Fitting a nanobody to a polar surface of L-dopachrome isomerase

A surface rich in charged and polar side chains is awkward to bind, because those groups are already well satisfied by water, and a binder has to replace the interactions it displaces. That was the problem on this patch of helices and loops of L-dopachrome isomerase from Desulfatibacillum. Every structure here was predicted, and every verdict on binding was computed from those structures rather than measured.

Target sequence: MPLIKIETNQAISEPARQGVMEKASAFVANLFGKTEQYVMVTLEPGKDMMFGATTGPTAQVTIKKIGLDAEKCSEYAKAVCDFLQQELDVPPDRVFAAFEDVNPKQLGWNGKTFG

Starting nanobody (VHH): QVQLQESGGGTVQPGGSLKLSCSAAPETFKRLHTVGWFRQAPGQEREFVAGISLVLDKTYYADSVKGRFTISRDNAMNAVYLQMNSVKAEDTAVYYCAAELRNPRGLRPEDFDYWGQGTQVTVSS

Modelled complex:
């Protein structure tokens, strides 16, 4: 049940946005060894963003997941940086990736929680 | 697999125009990040001609074709085009469509994983 939100100042052409979301969904599913059934992708291109007092290409990625292994987050952050460079031409040193372990009793779906 | 199909090659007089097409199946085309055109004259290495990032909506041109060639996309036809205007004898080559599913590291032939079979362009009087 991973949720990934990608915020970037990079523009994404309108016809390509669905393809980028599909690649992000597959990426997250593969990263955590899950199917895409409960993967949610939010893609926010073209944002006004500054990092390091400059406006060059940058991105913030937030990943929420039940049972997130904090000891693997360095590995996950590397994979996120590779994905953003490969898809959106954002350099790794201008990416923040934030990981949130979610209590299943506090994540709702279909009128119920997972816990 | 990515399957690319080129068309539009042929013979053209110097100063004339020709339009090349590179297409793929719809499910394939929506996954492409960057499409490039390369060319190879006899006895020469493949060289970059023009490229377009379908994700970032950016175009790239070799200095030798700037102002004469235009790369464009047609999402309805799942195709990328190379419009060749004001052609010269030195433009004679086999033209290859190449594609990558990711942002390529550069615009060299080794930076692209998927290739069409090529289409001949001949500029002759």
């Amino acid at each position: 049940m991973p949720l990934i939100k990608i915020e970037t100042n990079q523009a994404i052409s309108e016809p390509a946005r669905q393809g980028v979301m599909e690649k992000a969904s597959a990426f997250v599913a593969n990263l955590f060894g899950k199917t895409e059934q409960y993967v949610m992708v939010t893609l926010e291109p073209g944002k006004d963003m500054m990092f390091g007092a400059t406006t060059g290409p940058t991105a913030q990625v937030t990943i929420k997941k039940i049972g997130l292994d904090a000891e693997k987050c360095s590995e996950y952050a590397k994979a996120v940086c590779d994905f953003l460079q490969q898809e959106l031409d954002v350099p790794p040193d201008r990416v923040f990736a934030a990981f949130e372990d979610v209590n299943p009793k506090q994540l709702g779906w279909n009128g119920k929680t997972f816990g | 697999q990515v399957q690319l199909q080129e068309s539009g090659g042929g013979t053209v007089q110097p100063g004339g125009s020709l339009k090349l097409s590179c297409s793929a199946a719809p499910e394939t085309f929506k996954r492409l990040h960057t499409v490039g055109w390369f060319r190879q004259a006899p006895g020469q290495e493949r060289e970059f001609v023009a490229g377009i990032s379908l994700v970032l909506d950016k175009t790239y041109y070799a200095d030798s074709v700037k102002g004469r060639f235009t790369i464009s996309r047609d999402n309805a036809m799942n195709a990328v085009y190379l419009q060749m205007n004001s052609v010269k004898a030195e433009d004679t080559a086999v033209y290859y469509c190449a594609a990558e599913l990711r942002n390529p590291r550069g615009l060299r032939p080794e930076d692209f994983d998927y290739w069409g079979q090529g289409t001949q362009v001949t500029v002759s009087s």

Numbering runs sequentially along each chain, not by an antibody scheme. A script made each variant from the best design so far, the incumbent. The starting nanobody could not be placed reliably on the target, so its residues had no assignable contacts.

The first variant combined H33Y in CDR1 with N103L in CDR3. It ranked lower than the start and found no dependable pose either, so this comparison could not say whether the larger ring or the lost amide was responsible.

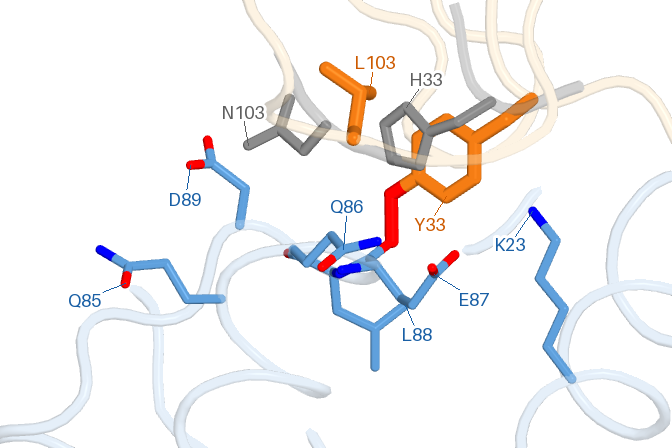
H33Y and N103L, with old side chains in gray, new ones in orange, and target residues including Lys23, Gln86 and Glu87 in blue. Only one of the repeated predictions is pictured each time, with dashes for its possible hydrogen bonds; some don't hold up in repeat predictions, and the text doesn't count them.

L56V shortened a CDR2 leucine to a beta-branched valine. Predicted binding was weaker. Reduced hydrophobic reach was a possible cause, though there was no trustworthy pose to check it against.

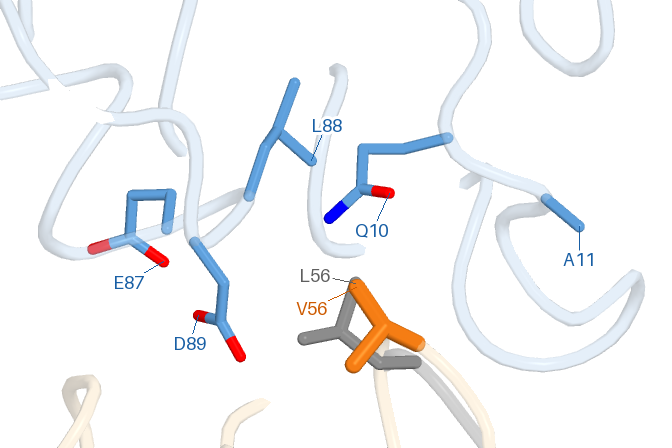
L56V with target Gln10, Ala11, Leu88 and Asp89.

K30Y and H33S replaced a positive charge in CDR1 with an aromatic ring and the histidine with a small hydroxyl side chain. The calculation disfavored the pair, and placement remained uncertain.

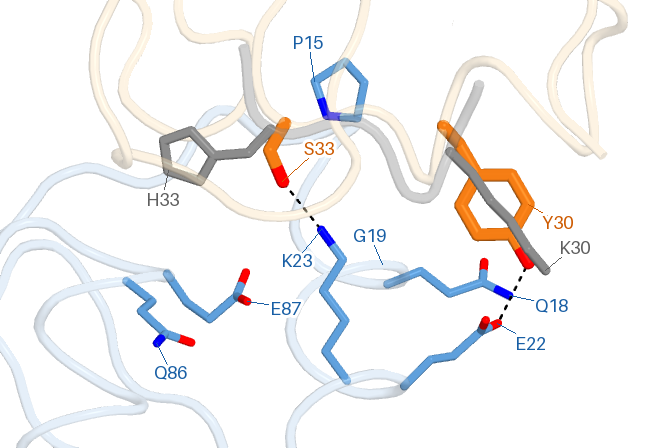
K30Y and H33S with target Gln18, Glu22, Lys23 and Glu87.

H33D put an acid in CDR1. It came out behind in the prediction. No contacts explained this, but as a single edit it showed a preference for histidine over aspartate.

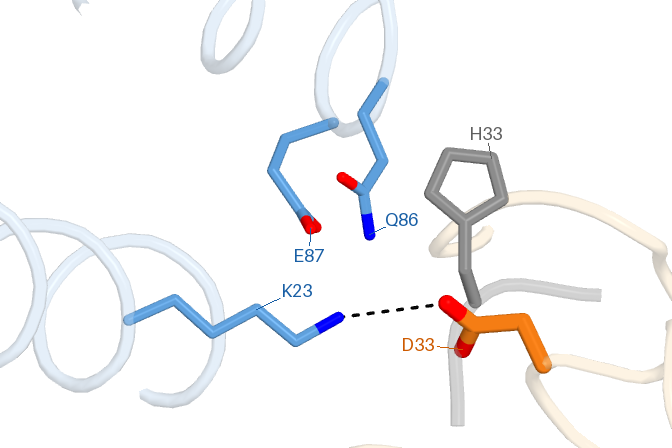
H33D with target Lys23, Gln86 and Glu87.

V55I added a carbon in CDR2, while R102T removed a long cationic side chain from CDR3. This variant was predicted to bind worse, with no settled geometry to show why.

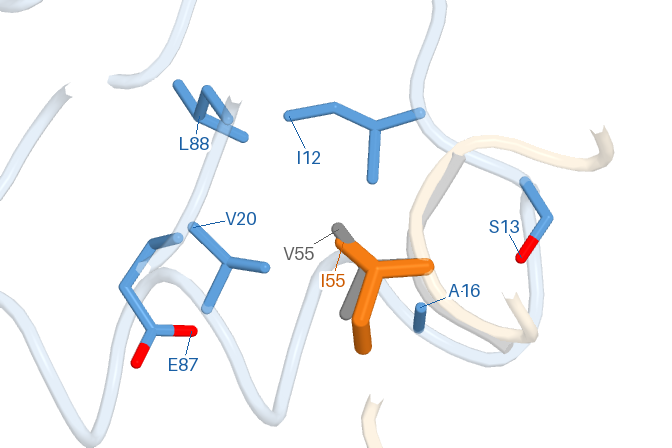
V55I with target Ile12, Ser13, Ala16 and Val20.

Next, L56Y introduced a phenol in CDR2 and R102G removed the CDR3 arginine's side chain altogether. The combination ranked lower, and its binding mode was unresolved.

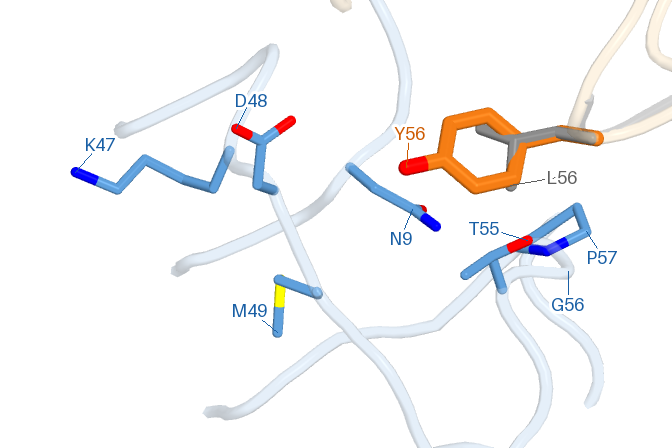
L56Y with target Lys47, Asp48 and Met49, the old binder overlaid on the new pose.

R102E reversed the charge at that CDR3 position. Predicted binding weakened. An acid may have been unwelcome near acidic target residues, but no reliable contacts supported that inference.

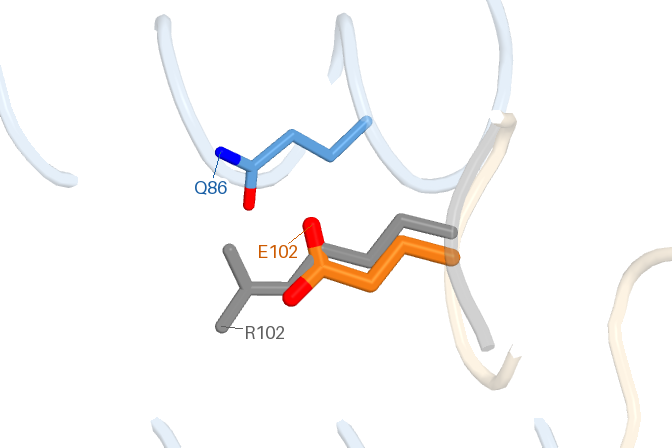
R102E with target Gln86.

K30Y and L54W placed large aromatics in CDR1 and CDR2. They were disfavored, and the added surface did not produce a credible pose.

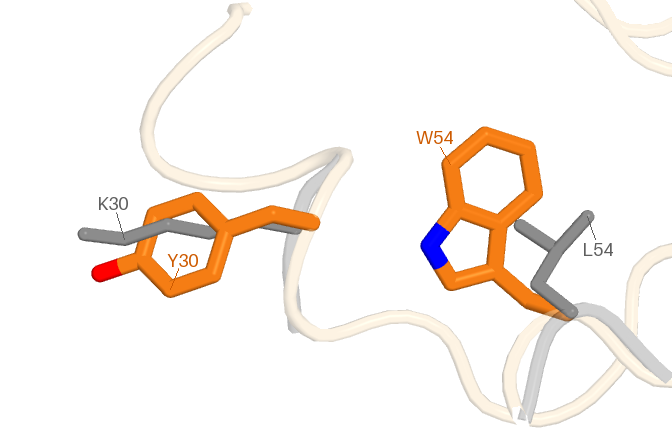
K30Y and L54W, the old binder overlaid on the new pose, with no target residue near enough to draw.

R31W made CDR1 more hydrophobic, while V55N made CDR2 more polar. The variant fell behind the start in the prediction, again without interpretable contacts.

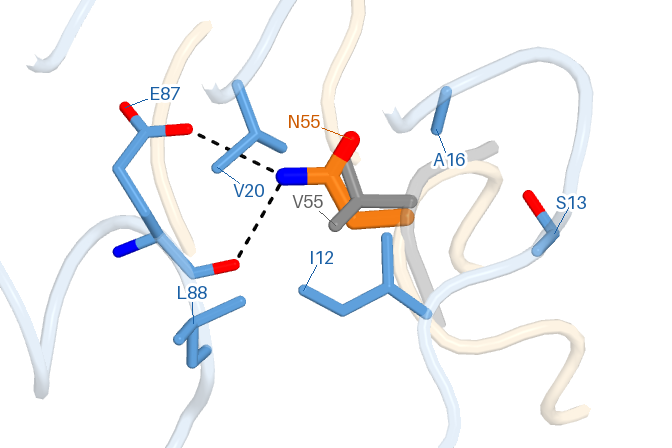
V55N with target Ile12, Ser13, Ala16 and Val20.

L32G stripped a hydrophobic side chain from CDR1. It ranked lower. Glycine may have loosened the loop, although the complex was too uncertain to tell.

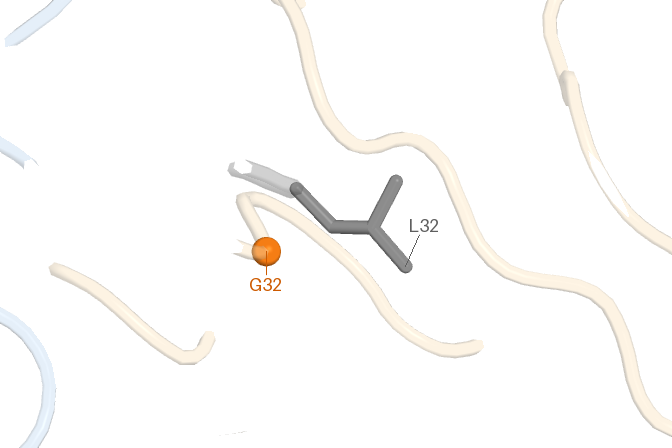
L32G, with no target residue near enough to draw.

R102Y exchanged the CDR3 arginine for an aromatic. Predicted binding was stronger, and this variant became the incumbent. It had a credible pose, with Tyr102 lying against target Lys23, Phe83, Gln86 and Glu87. The ring plausibly suited both the phenylalanine and the aliphatic stems of the polar residues.

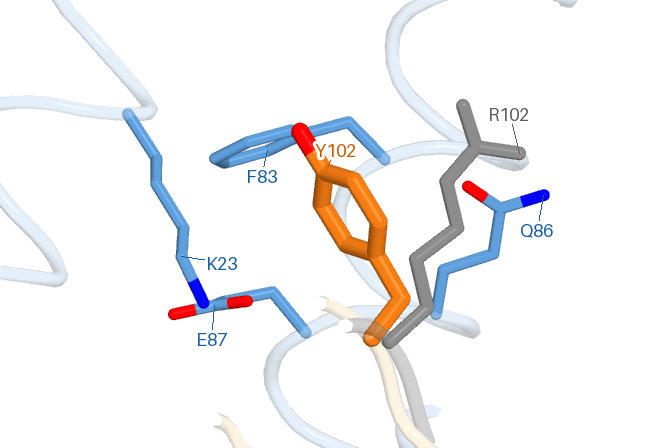
R102Y with target Lys23, Phe83, Gln86 and Glu87.

L32V and L56M changed two binder leucines, of which Leu32 had grazed target Lys23 and Leu56 had rested on target Leu88. The variant was predicted to bind worse than the incumbent. Its pose was no longer dependable, suggesting that side-chain shape mattered at one or both positions, since both stayed hydrophobic.

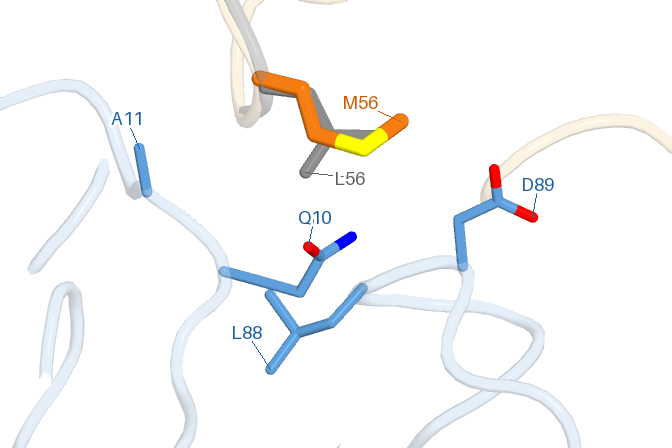
L56M with target Gln10, Ala11, Leu88 and Asp89.

K30D and Y102T altered binder Lys30, which had formed a salt bridge with target Glu22, and the tyrosine that lay against target Phe83 and its neighbors. The result ranked far lower and could not be placed reliably. Repulsion between acids and loss of ring packing were both reasonable explanations, but could not be separated.

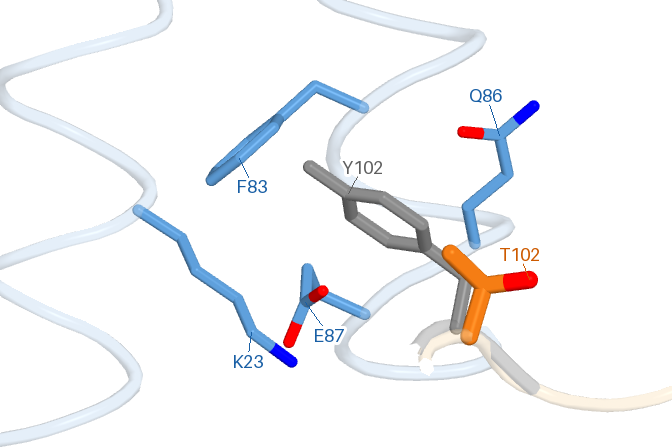
Y102T with target Lys23, Phe83, Gln86 and Glu87.

L54D changed a CDR2 residue whose backbone had hydrogen-bonded to target Ser13. Predicted binding was much weaker, and no convincing pose remained. Aspartate could in principle make the same backbone bond, so the cause may have been a changed loop shape or the cost of taking a charge out of water.

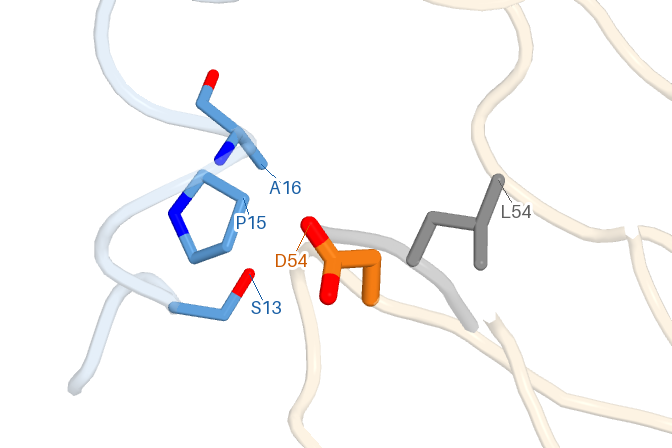
L54D with target Ser13, Pro15 and Ala16, the variant overlaid on the earlier design's pose.

K30A came with N103S. Binder Lys30 had paired with target Glu22, while Asn103 had leaned on target Gln86 and shared a backbone-to-backbone hydrogen bond with it. The ranking was essentially unchanged, so the incumbent stayed. Ala30 only brushed target Gly19, Ser103 kept both Gln86 contacts and added a hydrogen bond to target Asp89, and binder Leu56 also reached Asp89. Either these gains offset the lost salt bridge, or that bridge contributed little.

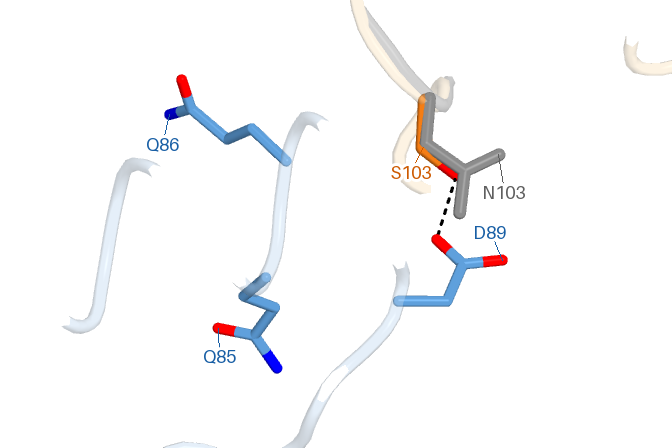
N103S with target Gln85, Gln86 and Asp89.

Y102R and N103L replaced the tyrosine that touched target Lys23, Phe83, Gln86 and Glu87, and the asparagine beside Gln86. The pair came out ahead in the prediction and was carried forward. Arg102 lay against Gln86 and hydrogen-bonded to it, while Leu103 kept the backbone bond and contacted both Gln86 and Asp89.

Because position 102 had reverted, the new incumbent was simply the start plus N103L. Leucine was therefore favored on that background, perhaps because it added packing around the backbone bond. This also pointed to H33Y as the liability in the first variant, which differed from this one by that edit alone.

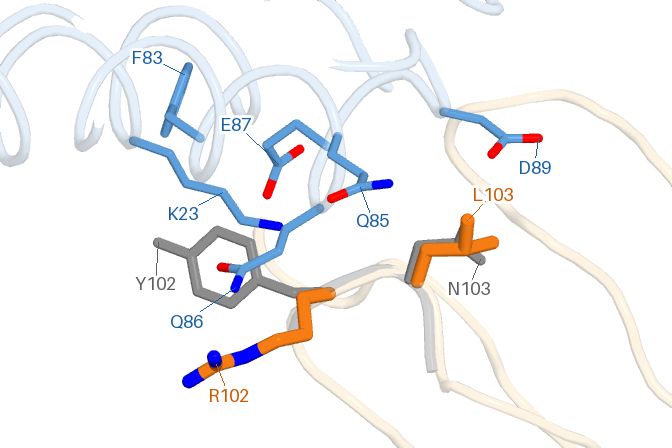
Y102R and N103L with target Lys23, Phe83, Gln86 and Asp89.

K30R kept the positive charge on the residue paired with target Glu22. The calculation favored it, making it the incumbent. Arg30 retained the salt bridge and extended its packing to target Gln18, and binder Arg31 gained its own salt bridge to Glu22. Arginine's longer reach and broad guanidinium group probably fitted this helix face better.

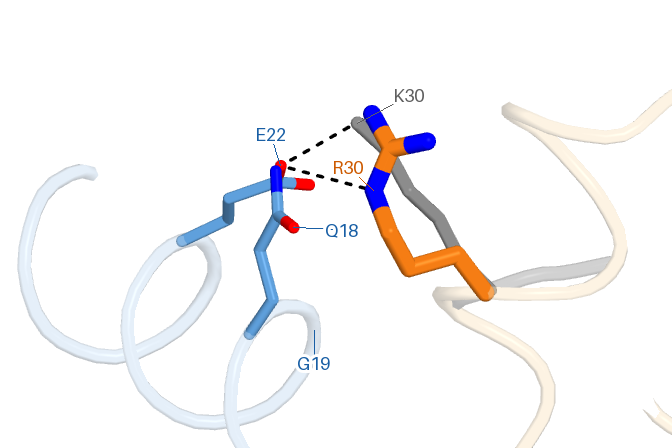
K30R with target Gln18, Gly19 and Glu22.

L56G and L101N removed the side chain resting on target Leu88 and changed a CDR3 leucine whose backbone bonded to target Lys23. This variant was predicted to bind far worse and had no reliable pose. Lost hydrophobic packing or disturbed loop conformations could explain it, with neither edit isolated.

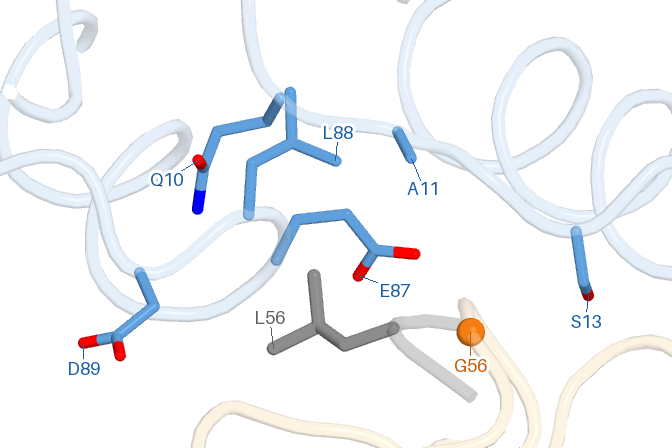
L56G with target Gln10, Leu88 and Asp89, the variant overlaid on the earlier design's pose.

R31L was paired with L56F. Binder Arg31 had bridged to target Glu22 and bonded through its backbone to Lys23, while Leu56 had touched target Leu88. The variant ranked higher, and both edits were kept. Leu31 gave up the salt bridge but preserved the backbone bond and settled against Lys23, and Phe56 covered both Leu88 and Asp89. Binder Leu103 lost its packing against target Gln86. The added nonpolar contact apparently outweighed the losses, although neither edit could be credited alone.

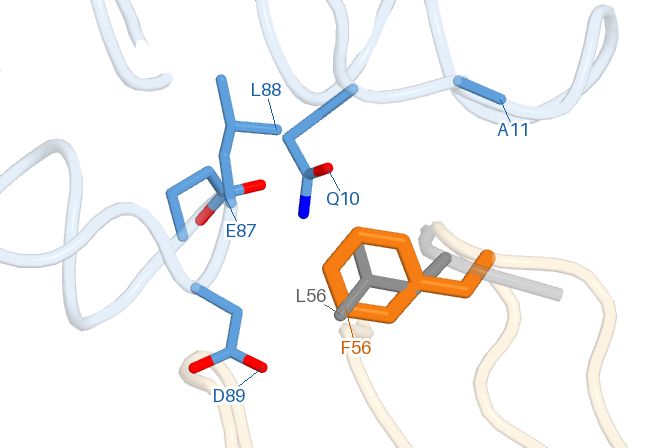
L56F with target Gln10, Ala11, Leu88 and Asp89.

That variant was the best overall, carrying K30R, R31L, L56F and N103L. It ranked far higher than the start, and its interface was predicted with moderate confidence.

Final nanobody: QVQLQESGGGTVQPGGSLKLSCSAAPETFRLLHTVGWFRQAPGQEREFVAGISLVFDKTYYADSVKGRFTISRDNAMNAVYLQMNSVKAEDTAVYYCAAELRLPRGLRPEDFDYWGQGTQVTVSS

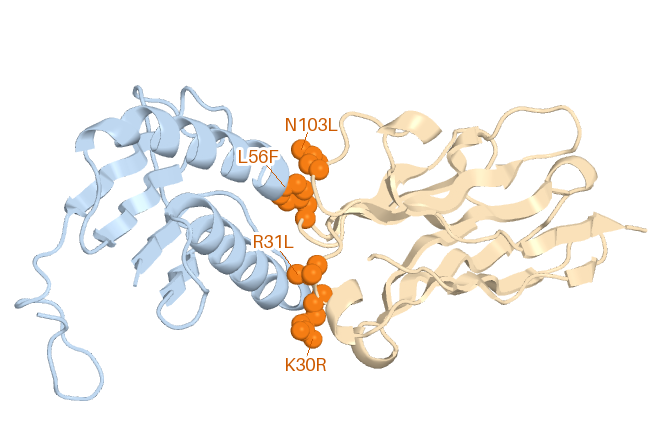
The final complex, with the target in pale blue, the binder in pale orange and side chains that differ from the start as orange spheres.

For this target, the predictions favored backbone hydrogen bonds flanked by nonpolar packing, with a few well-placed polar side chains. In CDR1, that meant arginine at 30 for target Glu22 and Gln18, leucine at 31 against Lys23, and histidine at 33, which bonded to the backbone of target Glu87. In CDR2, Leu54 and Val55 held target Ser13 through their backbones, and a large hydrophobe at 56 covered Leu88. Framework Arg73 also bonded to Ser13 and, with binder Asn75, contacted target Pro15.

In CDR3, the favored arrangement had the Leu101 backbone bonded to target Lys23, with Arg102 and the Leu103 backbone holding Gln86. Tyrosine outranked arginine at 102 beside Asn103, but was never tried beside Leu103. The calculation disfavored acids at binder positions 33, 102 and especially 54, as well as tyrosine at 33, glycine at 32 and valine at 56. Aspartate at 30, threonine at 102, glycine at 56 and asparagine at 101 also looked risky, though that evidence came only from paired edits.